Biochemist: The target is the BACK domain of human BTB/POZ domain-containing protein 17: AVGWYHYAVGTGDEALRESCLQFLAWNLSAVAASTEWGAVSPELLWQLLQRSDLVLQDELELFHALEAWLGRARPPPAVAERALRAIRYPMIPPAQLFQLQ

The starting nanobody, numbered sequentially, is: EVQLVESGGGLVQPGGSLRLSCAASGFTSSISAMGWFRQAPGQEREFVALIISDGSLADYSDSARGRFTISRDNAKNTVYLQMNSLKPEDTGVYFCAALGVRDSSRGRLSTYWGQGTQVTVSS

Structural biologist: All the structures and effects here are computed from models of the binding interface, and none is measured.

Biochemist: What does G107->R do in the binder's CDR3?

Structural biologist: G107 shares a backbone-to-backbone hydrogen bond with target P75. The replacement is predicted to weaken binding, so glycine stays. The mutant cannot be placed reliably on the target, but arginine may be too bulky here or restrict the loop's shape.

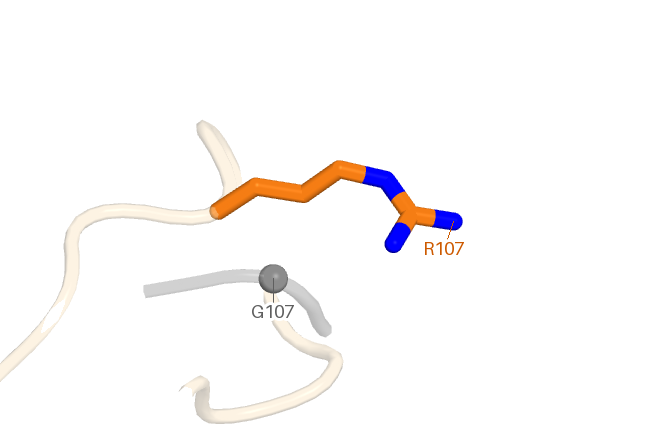
G107->R, with the old binder overlaid on the new pose, shows the old residue in gray and the new in orange, with no target residue (otherwise blue) near enough to draw. Throughout, dashed lines are the polar contacts of just the one model drawn; a bond that most other predictions lack is treated as absent in the text.

Biochemist: And L57->F/S105->Y?

Structural biologist: In CDR2, L57 rests against target P90, while S105 in CDR3 only grazes target R74. The pair is predicted to be beneficial and becomes the best design so far. F57 reaches target Y89 as well as P90, Y105 remains peripheral, and contacts with target L100 partly shift from the framework to CDR3. Aromatic packing by F57 is a plausible reason, though the two effects are not separated.

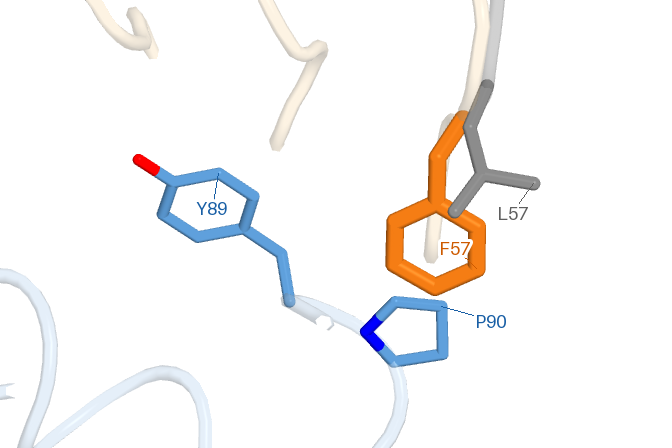
L57->F is shown with target Y89 and P90.

Biochemist: What about adding V101->I?

Structural biologist: V101 in CDR3 lies against target A80. Isoleucine is expected to help slightly, and it is carried forward. It now meets target L84, while binder F57 loses its contact with Y89. The extra carbon probably gives better reach to that nonpolar part of the helix.

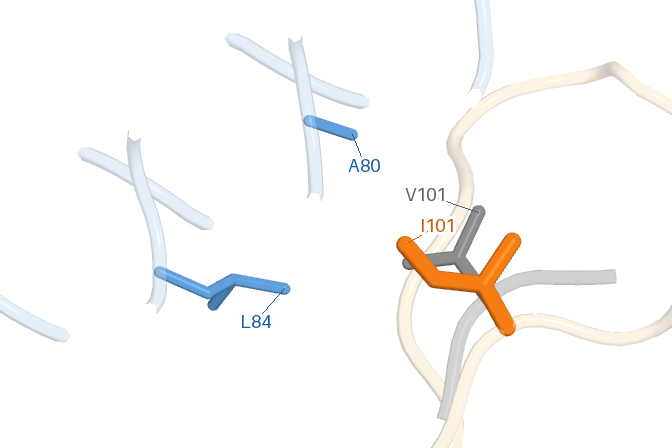
V101->I is shown with target A80 and L84.

Biochemist: How does Y105->P/L109->Y/T111->P fare?

Structural biologist: Within CDR3, Y105 has no consistent partner, L109 contacts target F63 and L84, and T111 leans on target F98 and hydrogen-bonds to its backbone. This mutant is predicted to be strongly deleterious and is dropped. No dependable arrangement emerges. Prolines could distort the loop, or tyrosine could crowd the leucine's site, but none can be singled out.

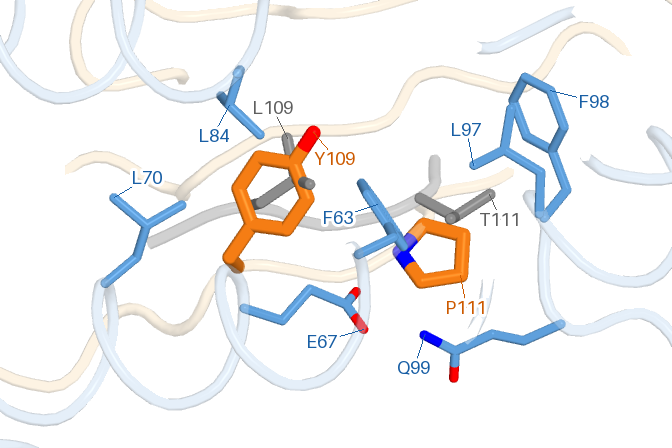
L109->Y and T111->P appear among target residues including F63, L84 and F98.

Biochemist: What happens with A98->L in the binder?

Structural biologist: A98, at the base of CDR3, only brushes target F98. Leucine is predicted to be neutral, so alanine is retained. The larger side chain still hardly meets F98, suggesting that it adds little useful surface, and contacts elsewhere are both gained and lost.

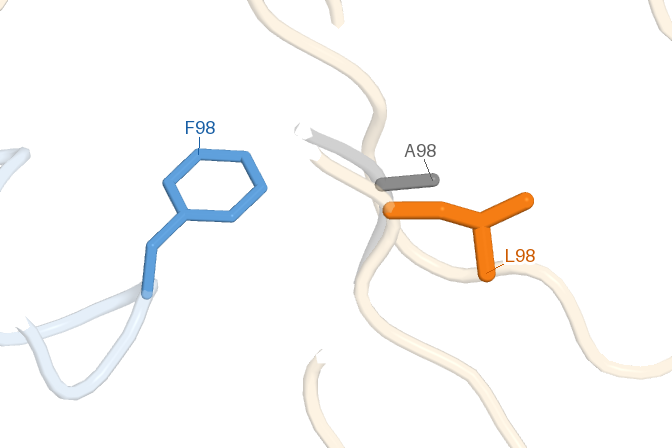
Binder A98->L is shown with target F98.

Biochemist: And A97->V/T111->E?

Structural biologist: Both original residues sit against target F98, with T111 also bonding to its backbone. Together the replacements are expected to hurt badly, and neither is kept. The binding geometry becomes uncertain. Valine might crowd the ring, or glutamate might sit poorly near backbone carbonyls and the target's acidic E67.

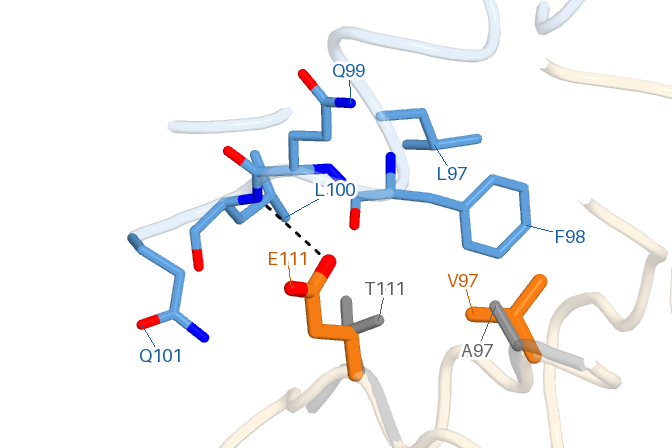
A97->V and T111->E are shown with target L97 through Q101.

Biochemist: What does G107->V do?

Structural biologist: In the best design so far, G107 lightly touches target L70, P75 and A80. Valine is predicted to weaken binding and is set aside. It settles against P75, and binder S104 picks up target P77, so the contacts do not explain the result. The loop may need glycine's backbone freedom.

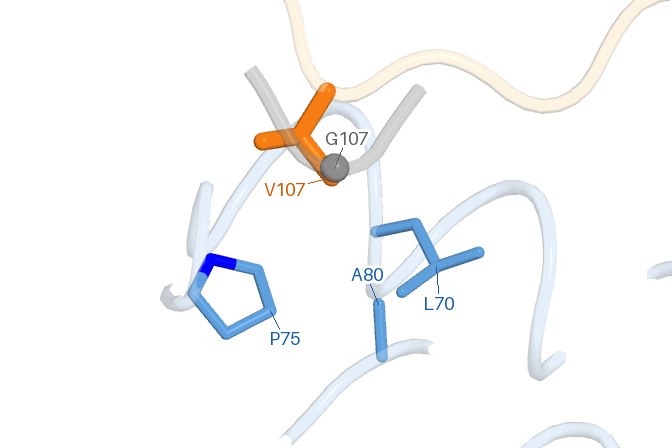
G107->V is shown with target L70, P75 and A80.

Biochemist: How about S29->F/Y105->S?

Structural biologist: S29 in CDR1 skims target E81, and Y105 has no lasting contact. The combination is predicted to be deleterious and is not kept. F29 finds no regular partner, and S105 just reaches target R74. The binder shifts: its I31 meets target P77 and E81, but its S30 loses a hydrogen bond to E81 and its A33 leaves target F98. That rearrangement of CDR1 may be the cost.

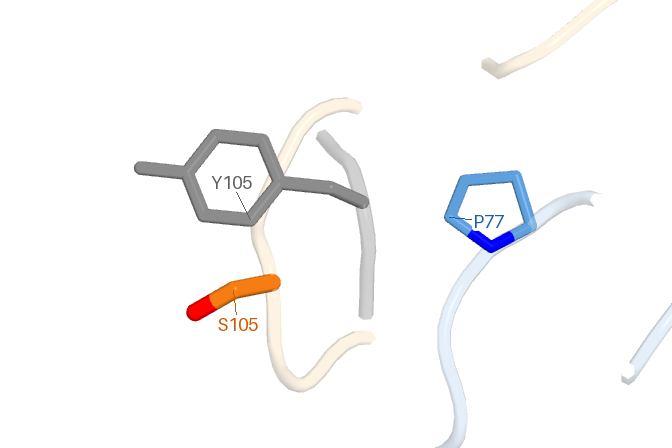
Y105->S is shown with target P77.

Biochemist: What does G107->R do on this background?

Structural biologist: Glycine here makes only glancing contact with target L70, P75 and A80. Arginine is again expected to hurt, so G107 remains. R107 lies against target P77, while binder S30 loses its bond to target E81. As with valine, an added contact apparently cannot make up for losing glycine's small size or flexibility.

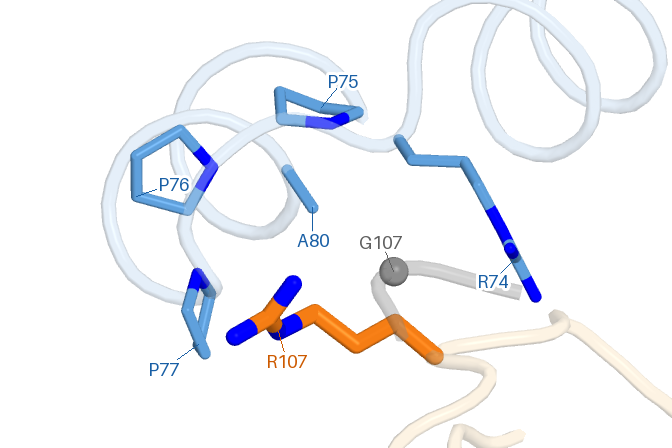
G107->R is shown with target R74 through P77 and A80.

Biochemist: And S30->N/F57->K/D59->W?

Structural biologist: S30 hydrogen-bonds to target E81, F57 covers target P90, and D59 in CDR2 grazes target P94. This mutant is predicted to weaken binding greatly and is discarded. Its contacts cannot be assigned with confidence. Putting charged lysine against a nonpolar proline is one possible cause, but either of the other replacements could contribute.

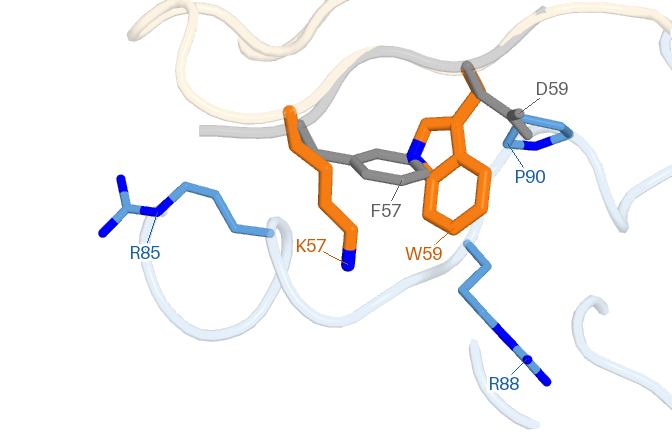
F57->K and D59->W appear with target R85, R88 and P90, with the old binder overlaid on the new pose.

Biochemist: What about Y105->Q alone?

Structural biologist: Y105 has no stable contact with the target. Glutamine is predicted to strengthen binding, making this the best design so far. Q105 has no regular partner either, but binder F57 regains target Y89, and binder R106 no longer holds its positive charge close to target R74. The benefit may therefore be indirect, perhaps through reduced repulsion.

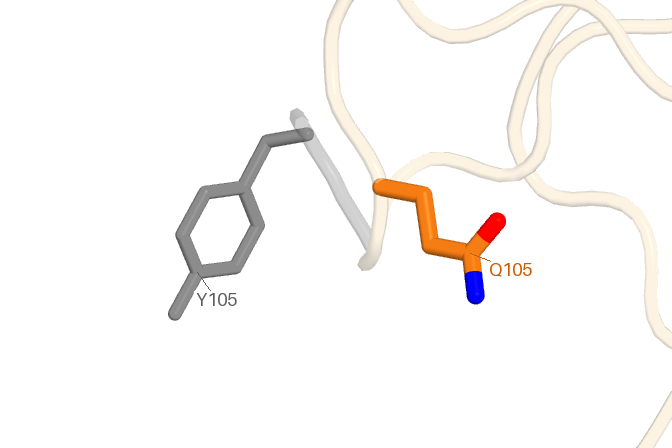
Y105->Q is shown with the old binder overlaid on the new pose and no target residue near enough to draw.

Biochemist: How does F57->I/A97->R/G107->V compare?

Structural biologist: F57 contacts target Y89 and P90, A97 meets target F98, and G107 brushes target L70, G71, R74 and P75. The trio is predicted to be highly deleterious, so it goes no further. There is no trustworthy pose to inspect. Valine at 107 was already unfavorable alone, and arginine may fit poorly in alanine's space beside F98.

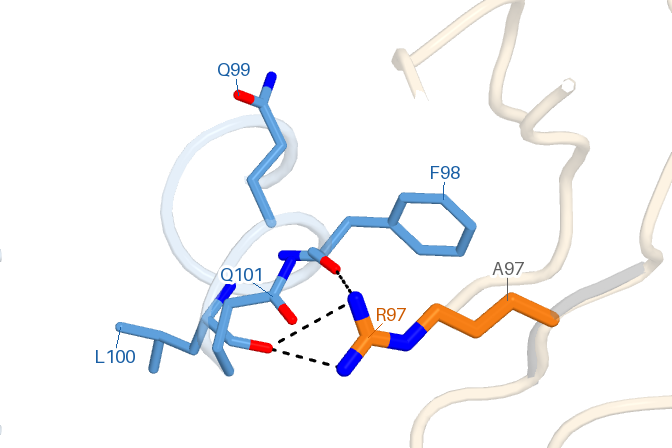
A97->R appears with target F98 through Q101, with the old binder overlaid on the new pose.

Biochemist: What does S29->F do by itself?

Structural biologist: S29 now has no persistent target contact. Phenylalanine is expected to hurt severely, and serine stays. F29 does not engage the target either. Some contacts form elsewhere, but binder A33, F37 and L99 lose target F98, A95 and L100, respectively. The bulky ring may reshape CDR1 and disturb how the binder sits.

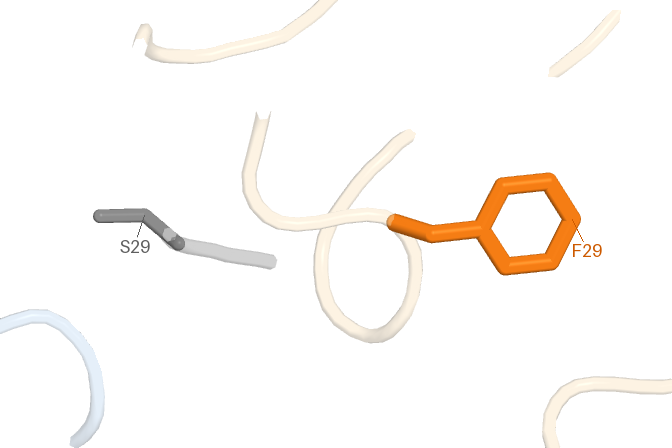
S29->F is shown with the old binder overlaid on the new pose and no target residue within drawing range.

Biochemist: And S29->F/R102->I?

Structural biologist: Neither S29 nor R102, in CDR3, consistently touches the target. The pair is predicted to weaken binding sharply and is dropped. The mutant's placement is unresolved. S29->F could account for the loss by itself, so little can be inferred about position 102.

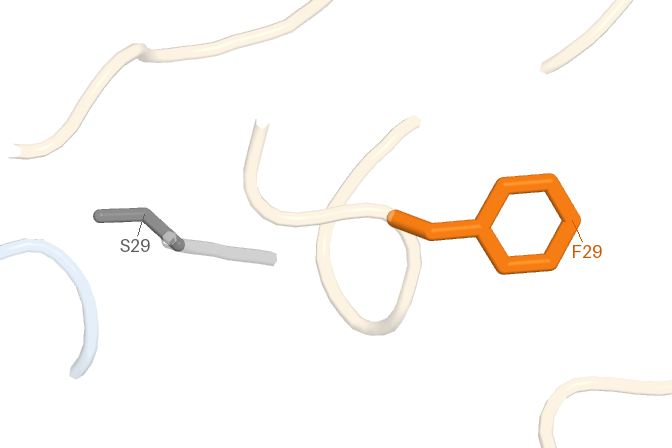
S29->F in the double mutant is shown with the old binder overlaid on the new pose and no target residue close enough to draw.

Biochemist: What about T28->I/S32->I/T111->R?

Structural biologist: In CDR1, T28 has no regular partner and S32 grazes target L84. T111 contacts target F98 and L100 and hydrogen-bonds to both backbones. This mutant is predicted to be beneficial and becomes the best design so far.

I28 still lacks a partner, but I32 nestles against target L84 and Y89. R111 forms a salt bridge with target E67, bonds to the backbone of target L97, and lies along target F98 and Q99. Binder D54 also gains a salt bridge to target R85, although binder A33 and L50 lose F98. Added nonpolar packing and complementary charges probably outweigh the losses, but no single replacement can take the credit.

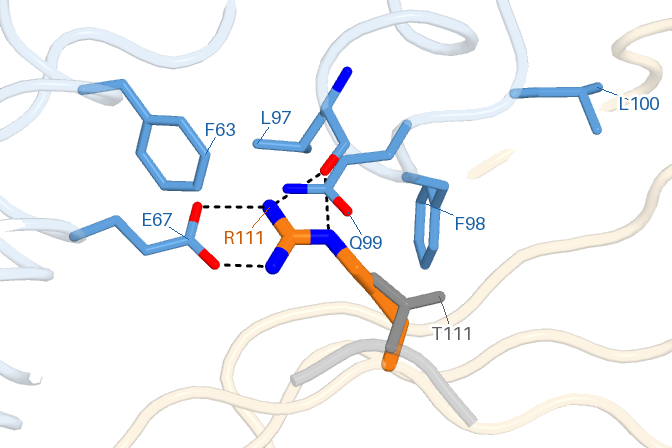
T111->R is shown with target F63, E67 and L97 through L100.

Biochemist: And G107->F/R111->L?

Structural biologist: G107 has its backbone hydrogen bond to target P75, while R111 links target E67 with the L97 to Q99 stretch. These replacements are expected to hurt greatly, and neither is kept. No reliable complex emerges. Leucine cannot supply arginine's salt bridge or side-chain hydrogen bond, and phenylalanine probably shares the difficulty of other side chains at 107.

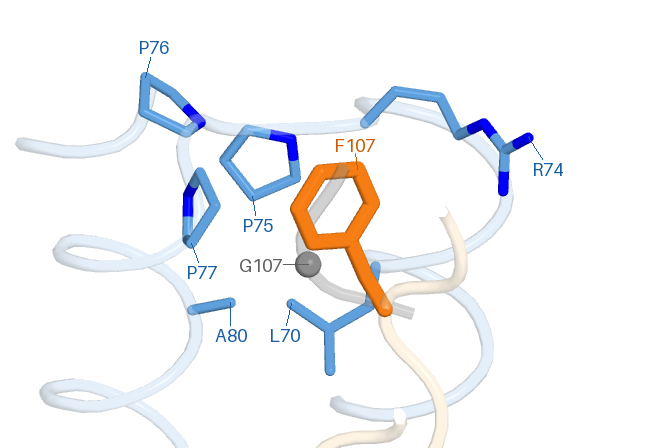
G107->F is shown with target L70, R74 through P77, and A80.

Biochemist: Which design is best overall?

Structural biologist: The one carrying T28->I/S32->I/L57->F/V101->I/S105->Q/T111->R relative to the start. Together these are predicted to strengthen binding greatly, with moderate confidence in the modelled interface. Its sequence is: EVQLVESGGGLVQPGGSLRLSCAASGFISSIIAMGWFRQAPGQEREFVALIISDGSFADYSDSARGRFTISRDNAKNTVYLQMNSLKPEDTGVYFCAALGIRDSQRGRLSRYWGQGTQVTVSS

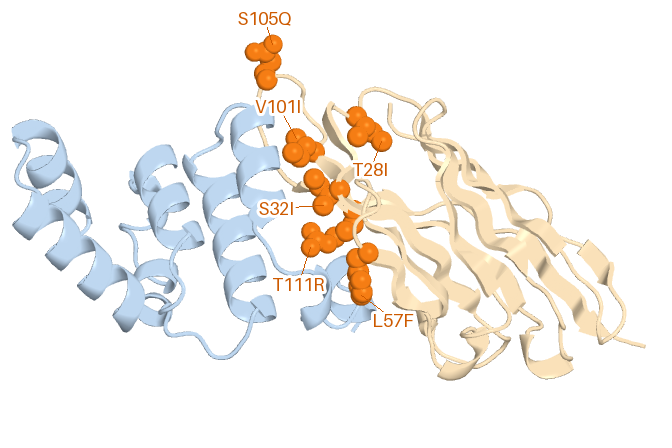
The whole final complex shows the target in pale blue and the binder in pale orange, with side chains that differ from the start as orange spheres.

Biochemist: What does this target want from a binder?

Structural biologist: The predictions favor broad nonpolar coverage. The target stretch from P94 to L100, especially F98, is held by binder framework residues F37, R45, F47 and W113, together with L50, L99 and a small A97. Target F63 and L84 suit aliphatic side chains, with binder L109 touching both and I101 and I32 adding to L84. Binder I32 and I52 cover target Y89, and aromatic F57 covers target P90.

Around that surface, the models favor complementary polar groups: binder R111 for target E67, binder D54 for target R85, and binder S30 for target E81. Glutamine is preferred to tyrosine at binder 105, apparently indirectly. The choices at 32, 57 and 111 come from combined replacements, so their individual value is less certain.

The predictions argue for keeping binder G107 beside target P75 and avoiding phenylalanine at binder 29, even though that position makes little contact. More tentatively, they disfavor larger residues at binder 97, tyrosine at 109, and proline, glutamate or leucine at 111.